# Fitting a nanobody to a phage ABA sandwich domain

How can one binder satisfy a surface where charged loops lie beside aromatic and aliphatic side chains? Covering a charge costs it water, while nonpolar groups favor burial. That is the problem posed by this site on a phage ABA sandwich domain-containing protein from Paenibacillaceae.

Target sequence: MYLGEKDAKKLISLGFKRTYYVDEIAPFDIYKLNDDEWCVGGRIIPDEILLSPEEVYKNGLWLPNIYDLMLWLERNEFKYILSHNYEGLLYRIEVFDEDKNILVKAKGGTVENVLFKAISKLLEMKI

Starting nanobody: QVQLVESGGGLVQPRGSLRLSCAASGFTDGIARTSWYRQAPGKEREMVSTIYKVTGRTNYSDSVKGRFTISRDNAKNTVYLHMNSLKPEDTAVYYCNAKVGEDSPWGQGTQVTVSS

Folding the sequences together gives this model.
Amino acid sequence: MYLGEKDAKKLISLGFKRTYYVDEIAPFDIYKLNDDEWCVGGRIIPDEILLSPEEVYKNGLWLPNIYDLMLWLERNEFKYILSHNYEGLLYRIEVFDEDKNILVKAKGGTVENVLFKAISKLLEMKI
Amino acid sequence: QVQLVESGGGLVQPRGSLRLSCAASGFTDGIARTSWYRQAPGKEREMVSTIYKVTGRTNYSDSVKGRFTISRDNAKNTVYLHMNSLKPEDTAVYYCNAKVGEDSPWGQGTQVTVSS
């Protein structure tokens, strides 16, 4: 599961950046470009137009998946507890600083939604 | 690949001030935090201060709180350690360290000597 265009745009506007794959093109990433979703290394030719992976990376909107969002937290050294409430059927995340104080928390109906909310709140905390 | 270069060390009198710089090059977007450590002769390397990239939070060892300030200039990809009210016990080699995924590159170190 990956973020929709609206949520991905919001994260990018807050300064969300890829913190891995900086030396190479990451296969199987999903990008939105020209109203189409492009899977690098997966889907080859949307709408008769051939685009290079570099063109897609340059002009497309990256749509992070659950693992990309979790990895961003981990690579930026955030500690977190992601839980599914047995009685509430809700996902919750608590993100901690190095002193074990809660920095942010969020609830949502899906894992990607709670990750999106938590990361948004973290990025809004800077300066 | 991230490379770190420290500068700004030197000889300083007690109660003096000094600014250390840690210039980063390469993939600086991958840096999660930058820390200053120091190591006096015969002692273990100890953390002095840390600045976190995303939140801008800072942390200080008890021995330097109120005297040292860590800051970041994103345009120059440089982290500073502003050292005030220096004491002879601050004498050490100061090292810059970054966390980049699984890697934790170090700079070469810069000597700070506070005469007594």
């Amino acid at each position: 599961m990956y973020l929709g265009e609206k949520d991905a745009k919001k994260l990018i506007s807050l300064g969300f950046k890829r913190t891995y794959y900086v030396d190479e093109i990451a296969p199987f990433d999903i990008y939105k470009l020209n109203d189409d979703e492009w899977c690098v290394g997966g889907r080859i030719i949307p709408d008769e137009i051939l685009l290079s992976p570099e063109e897609v990376y340059k002009n497309g909107l990256w749509l992070p998946n659950i693992y990309d969002l979790m990895l961003w937290l981990e690579r930026n050294e955030f500690k977190y507890i992601l839980s599914h409430n047995y009685e509430g059927l809700l996902y919750r995340i608590e993100v901690f600083d190095e002193d074990k104080n809660i920095l942010v928390k969020a609830k949502g109906g899906t894992v990607e939604n709670v990750l999106f909310k938590a990361i948004s709140k973290l990025l809004e905390m800077k300066i | 690949q991230v490379q770190l270069v420290e500068s700004g060390g030197g000889l300083v009198q007690p109660r003096g001030s000094l600014r250390l710089s840690c210039a980063a090059s390469g993939f600086t977007d991958g840096i999660a935090r930058t820390s200053w450590y120091r190591q006096a002769p015969g002692k273990e390397r100890e953390m002095v201060s840390t600045i976190y990239k995303v939140t801008g939070r800072t942390n200080y060892s008890d021995s330097v709180k109120g005297r040292f300030t860590i800051s970041r200039d994103n345009a120059k990809n440089t982290v500073y350690l502003h050292m005030n009210s220096l004491k002879p016990e601050d004498t050490a080699v100061y090292y810059c360290n970054a966390k980049v995924g699984e890697d934790s590159p170090w700079g070469q170190g810069t000597q700070v000597t506070v005469s007594s």

All structures and outcomes here are computed, so each verdict reflects a prediction and no laboratory measurement. Numbering is sequential along each chain and follows no antibody scheme. Every swap is in the binder, and each variant is compared with the parent sequence, the best design so far.

## Around the target's Asn76 and Glu77

What does Tyr52His + Lys99Arg do?

Result: The modelled interaction gets much stronger, and this variant becomes the parent sequence. In CDR2, Tyr52 lies against target Glu98, whereas His52 hydrogen-bonds to the backbone of target Asn76 and meets Phe78. In CDR3, Arg99 adds a salt bridge to target Glu77, which lysine only rests against. Target Glu98 also switches its salt bridge from binder Arg57 to Arg33. Better polar pairing may explain the gain, though neither swap is tested alone.

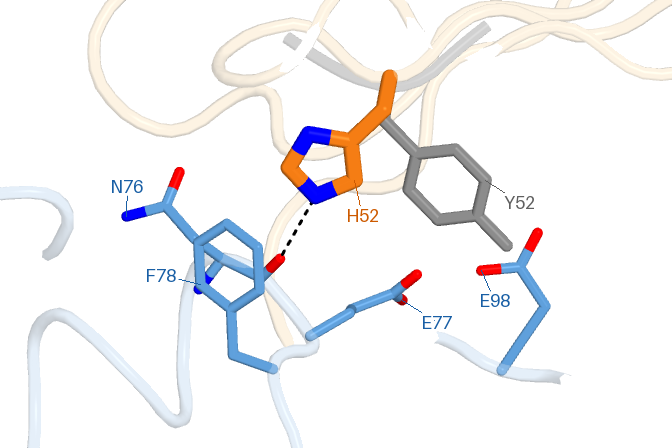
Tyr52His near target Asn76, Glu77, Phe78 and Glu98, with the old side chain gray, the new one orange and target residues blue. Dashes in these pictures mark polar contacts in a single prediction; the discussion ignores those that don't recur across predictions.

How does Ala32Gly + Arg33His + Asn59Arg fare?

Result: It ranks far worse, with no reliable placement on the target. In the parent sequence, Ala32 touches target Asn76 and Glu77, Arg33 pairs with Glu77 and Glu98, and Asn59 only grazes Glu98. Histidine, shorter and mostly neutral, probably cannot replace arginine between those acids.

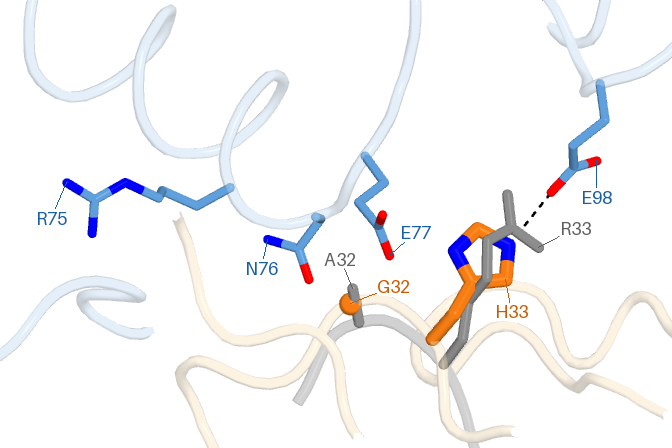
Arg33His + Ala32Gly beside target Asn76, Glu77 and Glu98.

## CDR1 and the flanking charges

What follows from Asp29Gln + Thr55Leu + Arg57Gly?

Result: Predicted affinity decreases sharply, and the binding geometry becomes uncertain. Binder Asp29 and Arg57 lose the charges that pair with target Lys17 and Asp97, a plausible cause. The effect of leucine, where Thr55 meets target Phe78, cannot be separated out.

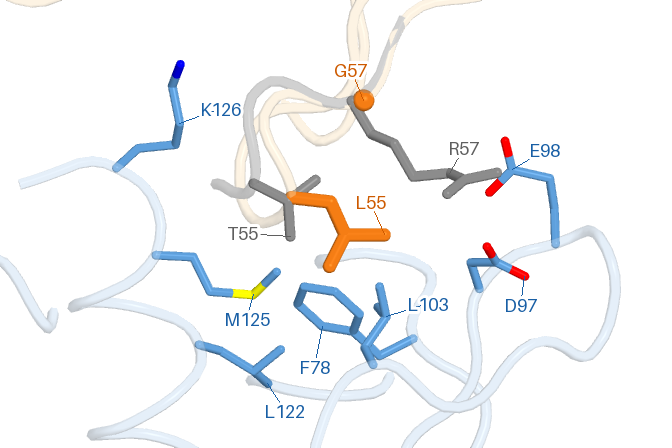
Thr55Leu + Arg57Gly overlaid on the parent sequence's pose, near target Phe78, Asp97 and Leu103.

What about Asp29Leu + Gly30Ala?

Result: The pair is expected to hurt badly, and no dependable complex emerges. Leucine cannot keep Asp29's salt bridge to target Lys17. Binder Gly30 only brushes target Thr19, but alanine might restrict the loop's backbone.

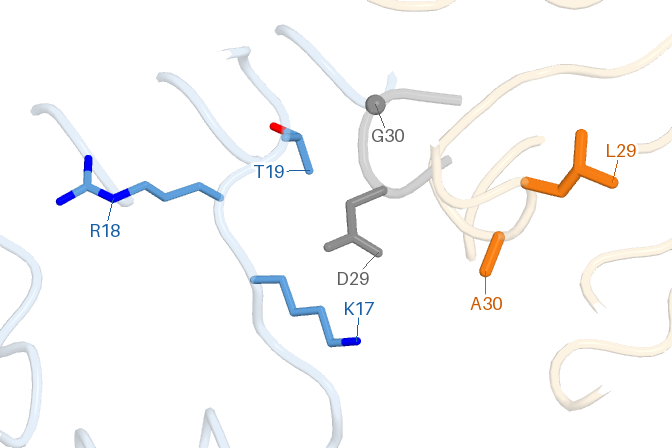
Asp29Leu + Gly30Ala overlaid on the parent sequence's pose, near target Lys17, Arg18 and Thr19.

Does Phe27Trp + Ala32Asn change the prediction?

Result: The modelled interaction gets much weaker, leaving the new contacts unresolved. Binder Phe27 normally lies along target Thr19, Tyr20 and Tyr21, and Ala32 against Asn76 and Glu77. Both replacements are larger and may crowd those surfaces.

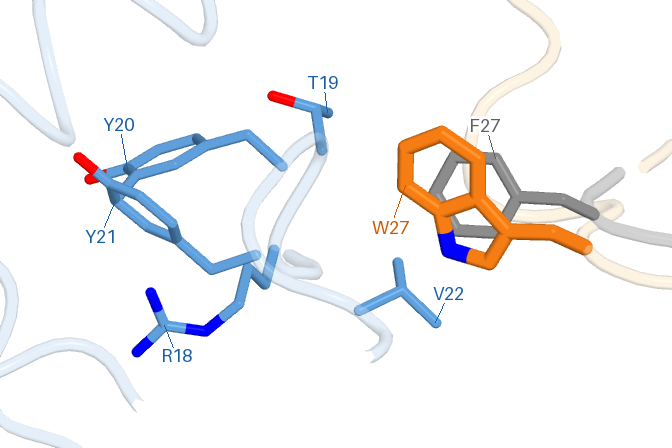
Phe27Trp beside target Thr19, Tyr20 and Tyr21.

Where does Phe27Asn + Gly30Asn + Arg33Asn rank?

Result: It ranks far worse and cannot be positioned with confidence. The binder gives up its ring against target Thr19, Tyr20 and Tyr21, a flexible glycine nearby, and a positive charge between target Glu77 and Glu98. Any of these losses could matter.

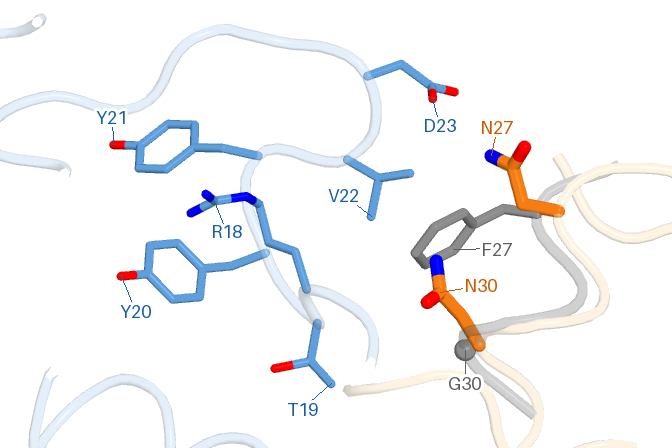
Phe27Asn + Gly30Asn near target Thr19, Tyr20 and Tyr21.

## CDR2, the nonpolar patch and neighboring acids

What happens with His52Leu + Val54Asn + Gly56Glu?

Result: Predicted affinity decreases steeply, without a trustworthy pose. Leucine cannot reproduce His52's hydrogen bond to target Asn76. Asparagine puts a polar amide where Val54 meets target Trp72, Asn76, Phe78 and Leu122, probably a poor match for that largely oily patch. Binder Gly56 has no lasting contact to lose.

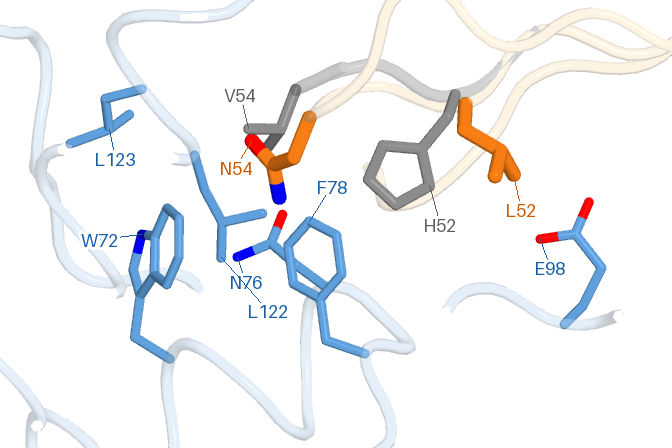
Val54Asn + His52Leu overlaid on the parent sequence's pose, near target Trp72, Asn76 and Phe78.

How does Gly30Phe + Val54Leu + Arg57Pro compare?

Result: It ranks far worse, and its placement is unclear. Proline removes the charge that pairs with target Asp97, while leucine changes the shape offered to target Trp72 and Phe78. Adding proline and replacing glycine could also distort the binder's loops.

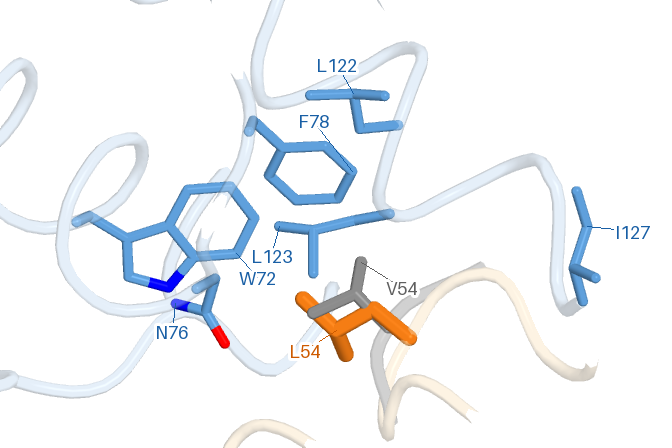
Val54Leu among target Trp72, Asn76, Phe78 and Leu122.

What is the effect of Arg33Gly + Arg57Gln?

Result: The modelled interaction gets far weaker, with no convincing arrangement of the chains. Both swaps remove positive charges, which in the parent sequence pair with target Glu77, Glu98 and Asp97. This suggests that the acidic loops need positive partners.

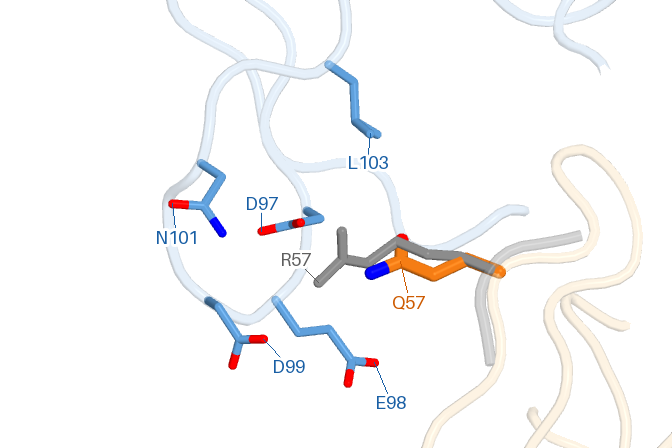
Arg57Gln near target Asp97, Glu98 and Asp99.

What comes of Val54Ile + Thr55Ile + Asp103Glu?

Result: Predicted affinity increases, and all three swaps enter the parent sequence. Ile55 keeps threonine's contact with target Phe78 and also reaches Leu103 and Met125, so it plausibly buries more nonpolar surface. Ile54 retains target Trp72, Asn76 and Phe78 but loses Leu122. Binder position 103 makes no consistent contact with either side chain. The contacts point toward Ile55, but its effect is not isolated.

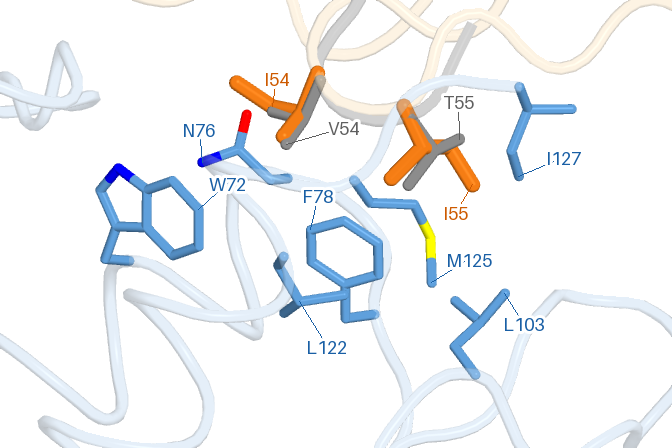
Val54Ile + Thr55Ile among target Trp72, Phe78, Leu103 and Met125.

## The charged loops across the site

How does Asp29Gly + Arg99Ser turn out?

Result: It ranks worse. Gly29 and Ser99 only skim the target, giving up salt bridges to its Lys17 and Glu77, which probably explains the decline. Elsewhere, binder Phe27 gains contact with target Arg18, while binder Ile55 loses target Met125.

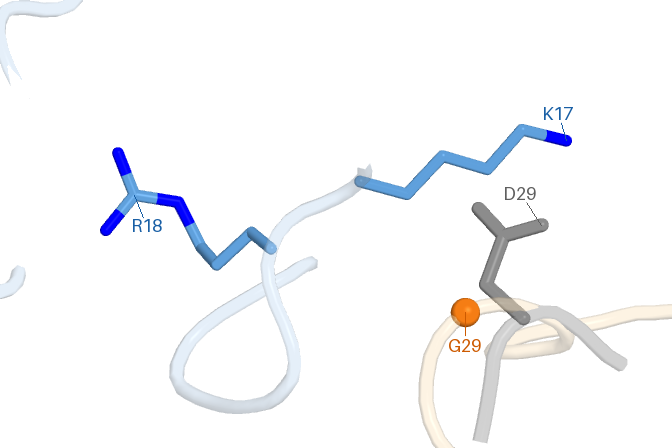
Asp29Gly beside target Lys17 and Arg18.

What does Ile54Val + Arg57Lys do?

Result: The modelled interaction gets stronger, and both swaps are carried forward. The restored valine touches the same target residues as isoleucine. Whereas Arg57 pairs only with target Asp97, Lys57 forms salt bridges with Asp97, Glu98 and Asp99, and binder Asn59 gains a hydrogen bond to Glu98. The charge is unchanged, so its placement within this acidic loop may be what matters, although valine could contribute too.

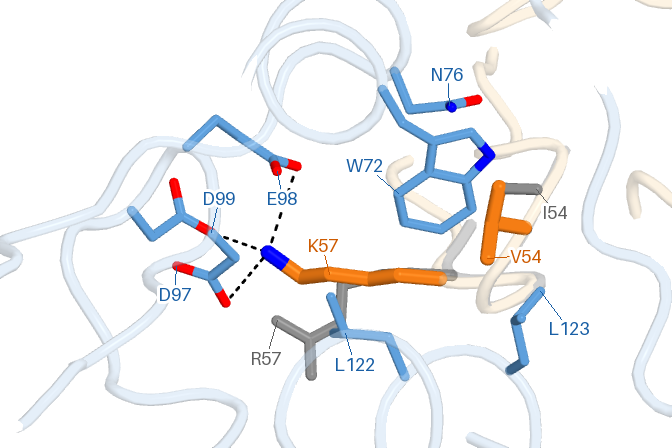
Ile54Val + Arg57Lys near target Trp72, Asn76, Asp97, Glu98 and Asp99.

And Phe27Tyr + Asp29Asn?

Result: Predicted affinity decreases. Tyr27 stays against target Thr19 and Tyr21 but trades packing on Tyr20 for a hydrogen bond to its backbone. Asn29 still touches target Lys17, without the salt bridge. Since asparagine resembles aspartate in size, the lost charge is a reasonable suspect.

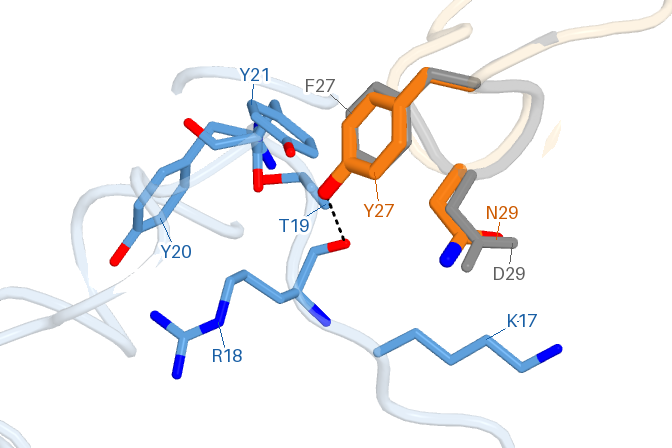
Phe27Tyr + Asp29Asn beside target Lys17, Thr19, Tyr20 and Tyr21.

## Around the target's Trp72 and Arg75

Where does Asp29Phe + Gly30Leu + Val54Ala land?

Result: It ranks far worse, and no clear binding mode is predicted. CDR1 gains bulk near target Thr19 and loses its charge partner for target Lys17. Alanine probably also covers less of target Trp72, Asn76 and Phe78 than valine does.

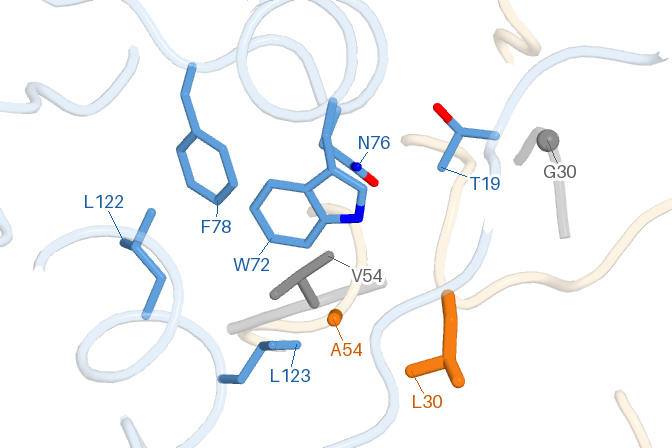
Val54Ala + Gly30Leu overlaid on the parent sequence's pose, near target Thr19, Trp72 and Phe78.

What happens with Val54Tyr + Gly56Ser + Gly101Asp?

Result: These swaps are expected to hurt greatly, and the pose becomes unreliable. Tyrosine may be too large for valine's place against target Trp72 and Phe78. Binder Gly56 has no steady partner and Gly101 scarcely reaches target Arg75, so their contacts explain little.

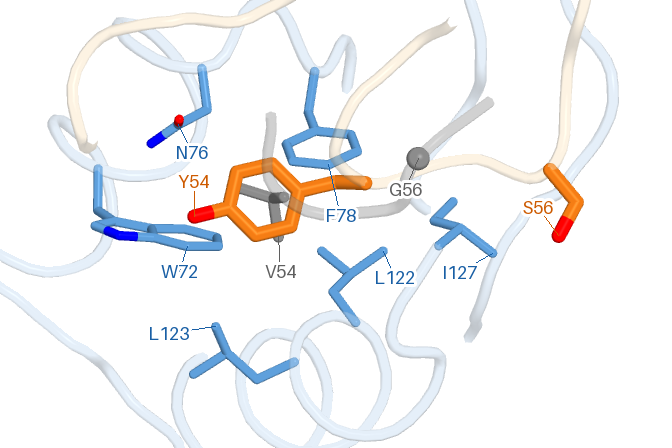
Val54Tyr + Gly56Ser near target Trp72, Asn76 and Phe78.

How does Arg33Lys + His52Tyr + Gly101Trp fare?

Result: The modelled interaction gets much weaker, despite new contacts. Lys33 keeps the salt bridges to target Glu77 and Glu98. Tyr52 leaves target Asn76 and Phe78 for those same acids, hydrogen-bonding to Glu98. Trp101 spreads across target Thr19, Tyr20, Tyr21 and Arg75, binder Glu102 pairs with Arg75, and binder Val54 reaches target Leu122. Meanwhile, binder Phe27 loses target Thr19 and Tyr20, and binder Ala32 loses target Glu77. Tryptophan may compete with Phe27 for one surface, and losing histidine's hydrogen bond may add to the cost.

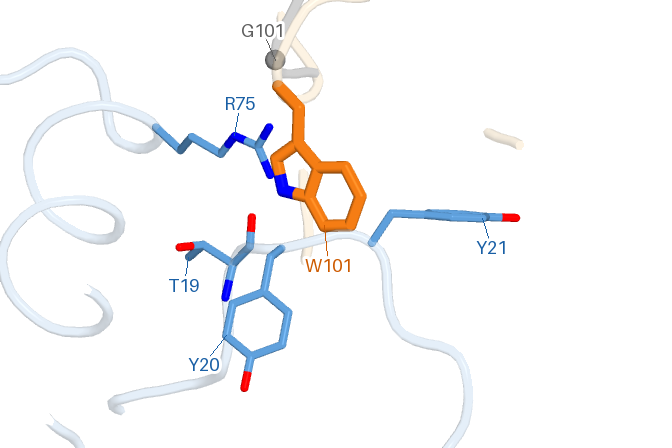
Gly101Trp beside target Thr19, Tyr20, Tyr21 and Arg75.

## The whole interface

The best design overall comes from the Ile54Val + Arg57Lys variant. It differs from the start by Tyr52His + Thr55Ile + Arg57Lys + Lys99Arg + Asp103Glu, ranks far better, and has a confidently predicted interface.

Final sequence: QVQLVESGGGLVQPRGSLRLSCAASGFTDGIARTSWYRQAPGKEREMVSTIHKVIGKTNYSDSVKGRFTISRDNAKNTVYLHMNSLKPEDTAVYYCNARVGEESPWGQGTQVTVSS

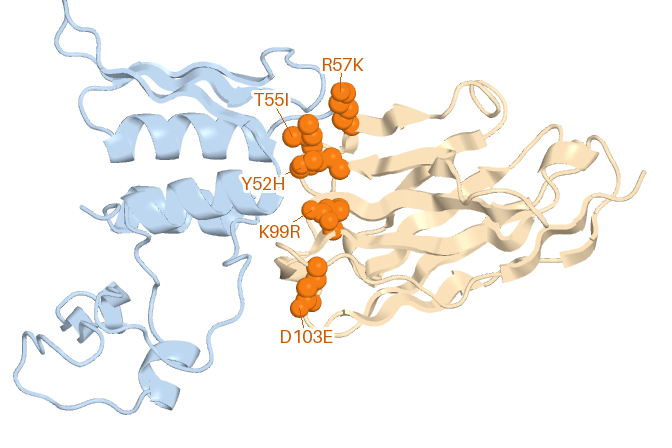
The final complex, with the target pale blue, the binder pale orange and side chains that differ from the start as orange spheres.

What does this target want from a binder?

The predictions favor nonpolar packing flanked by matched charges. Binder Val54 and Ile55 cover the patch around target Phe78, with Ile55 extending to target Leu103, Met125 and Ile127, while His52 hydrogen-bonds to the backbone of target Asn76. Positive side chains at binder positions 33, 57 and 99, here arginine, lysine and arginine, meet target Glu77 and the Asp97 to Asp99 loop. In CDR1, the favored pattern is Phe27 along target Thr19 to Tyr21, an acid at 29 facing target Lys17, and small residues at 30 and 32.

The predictions disfavor variants that remove those charges, put a polar, tiny or aromatic residue at binder position 54, or add bulk at 30, 32 or 101. Because every variant combines swaps, each single-position preference remains an inference.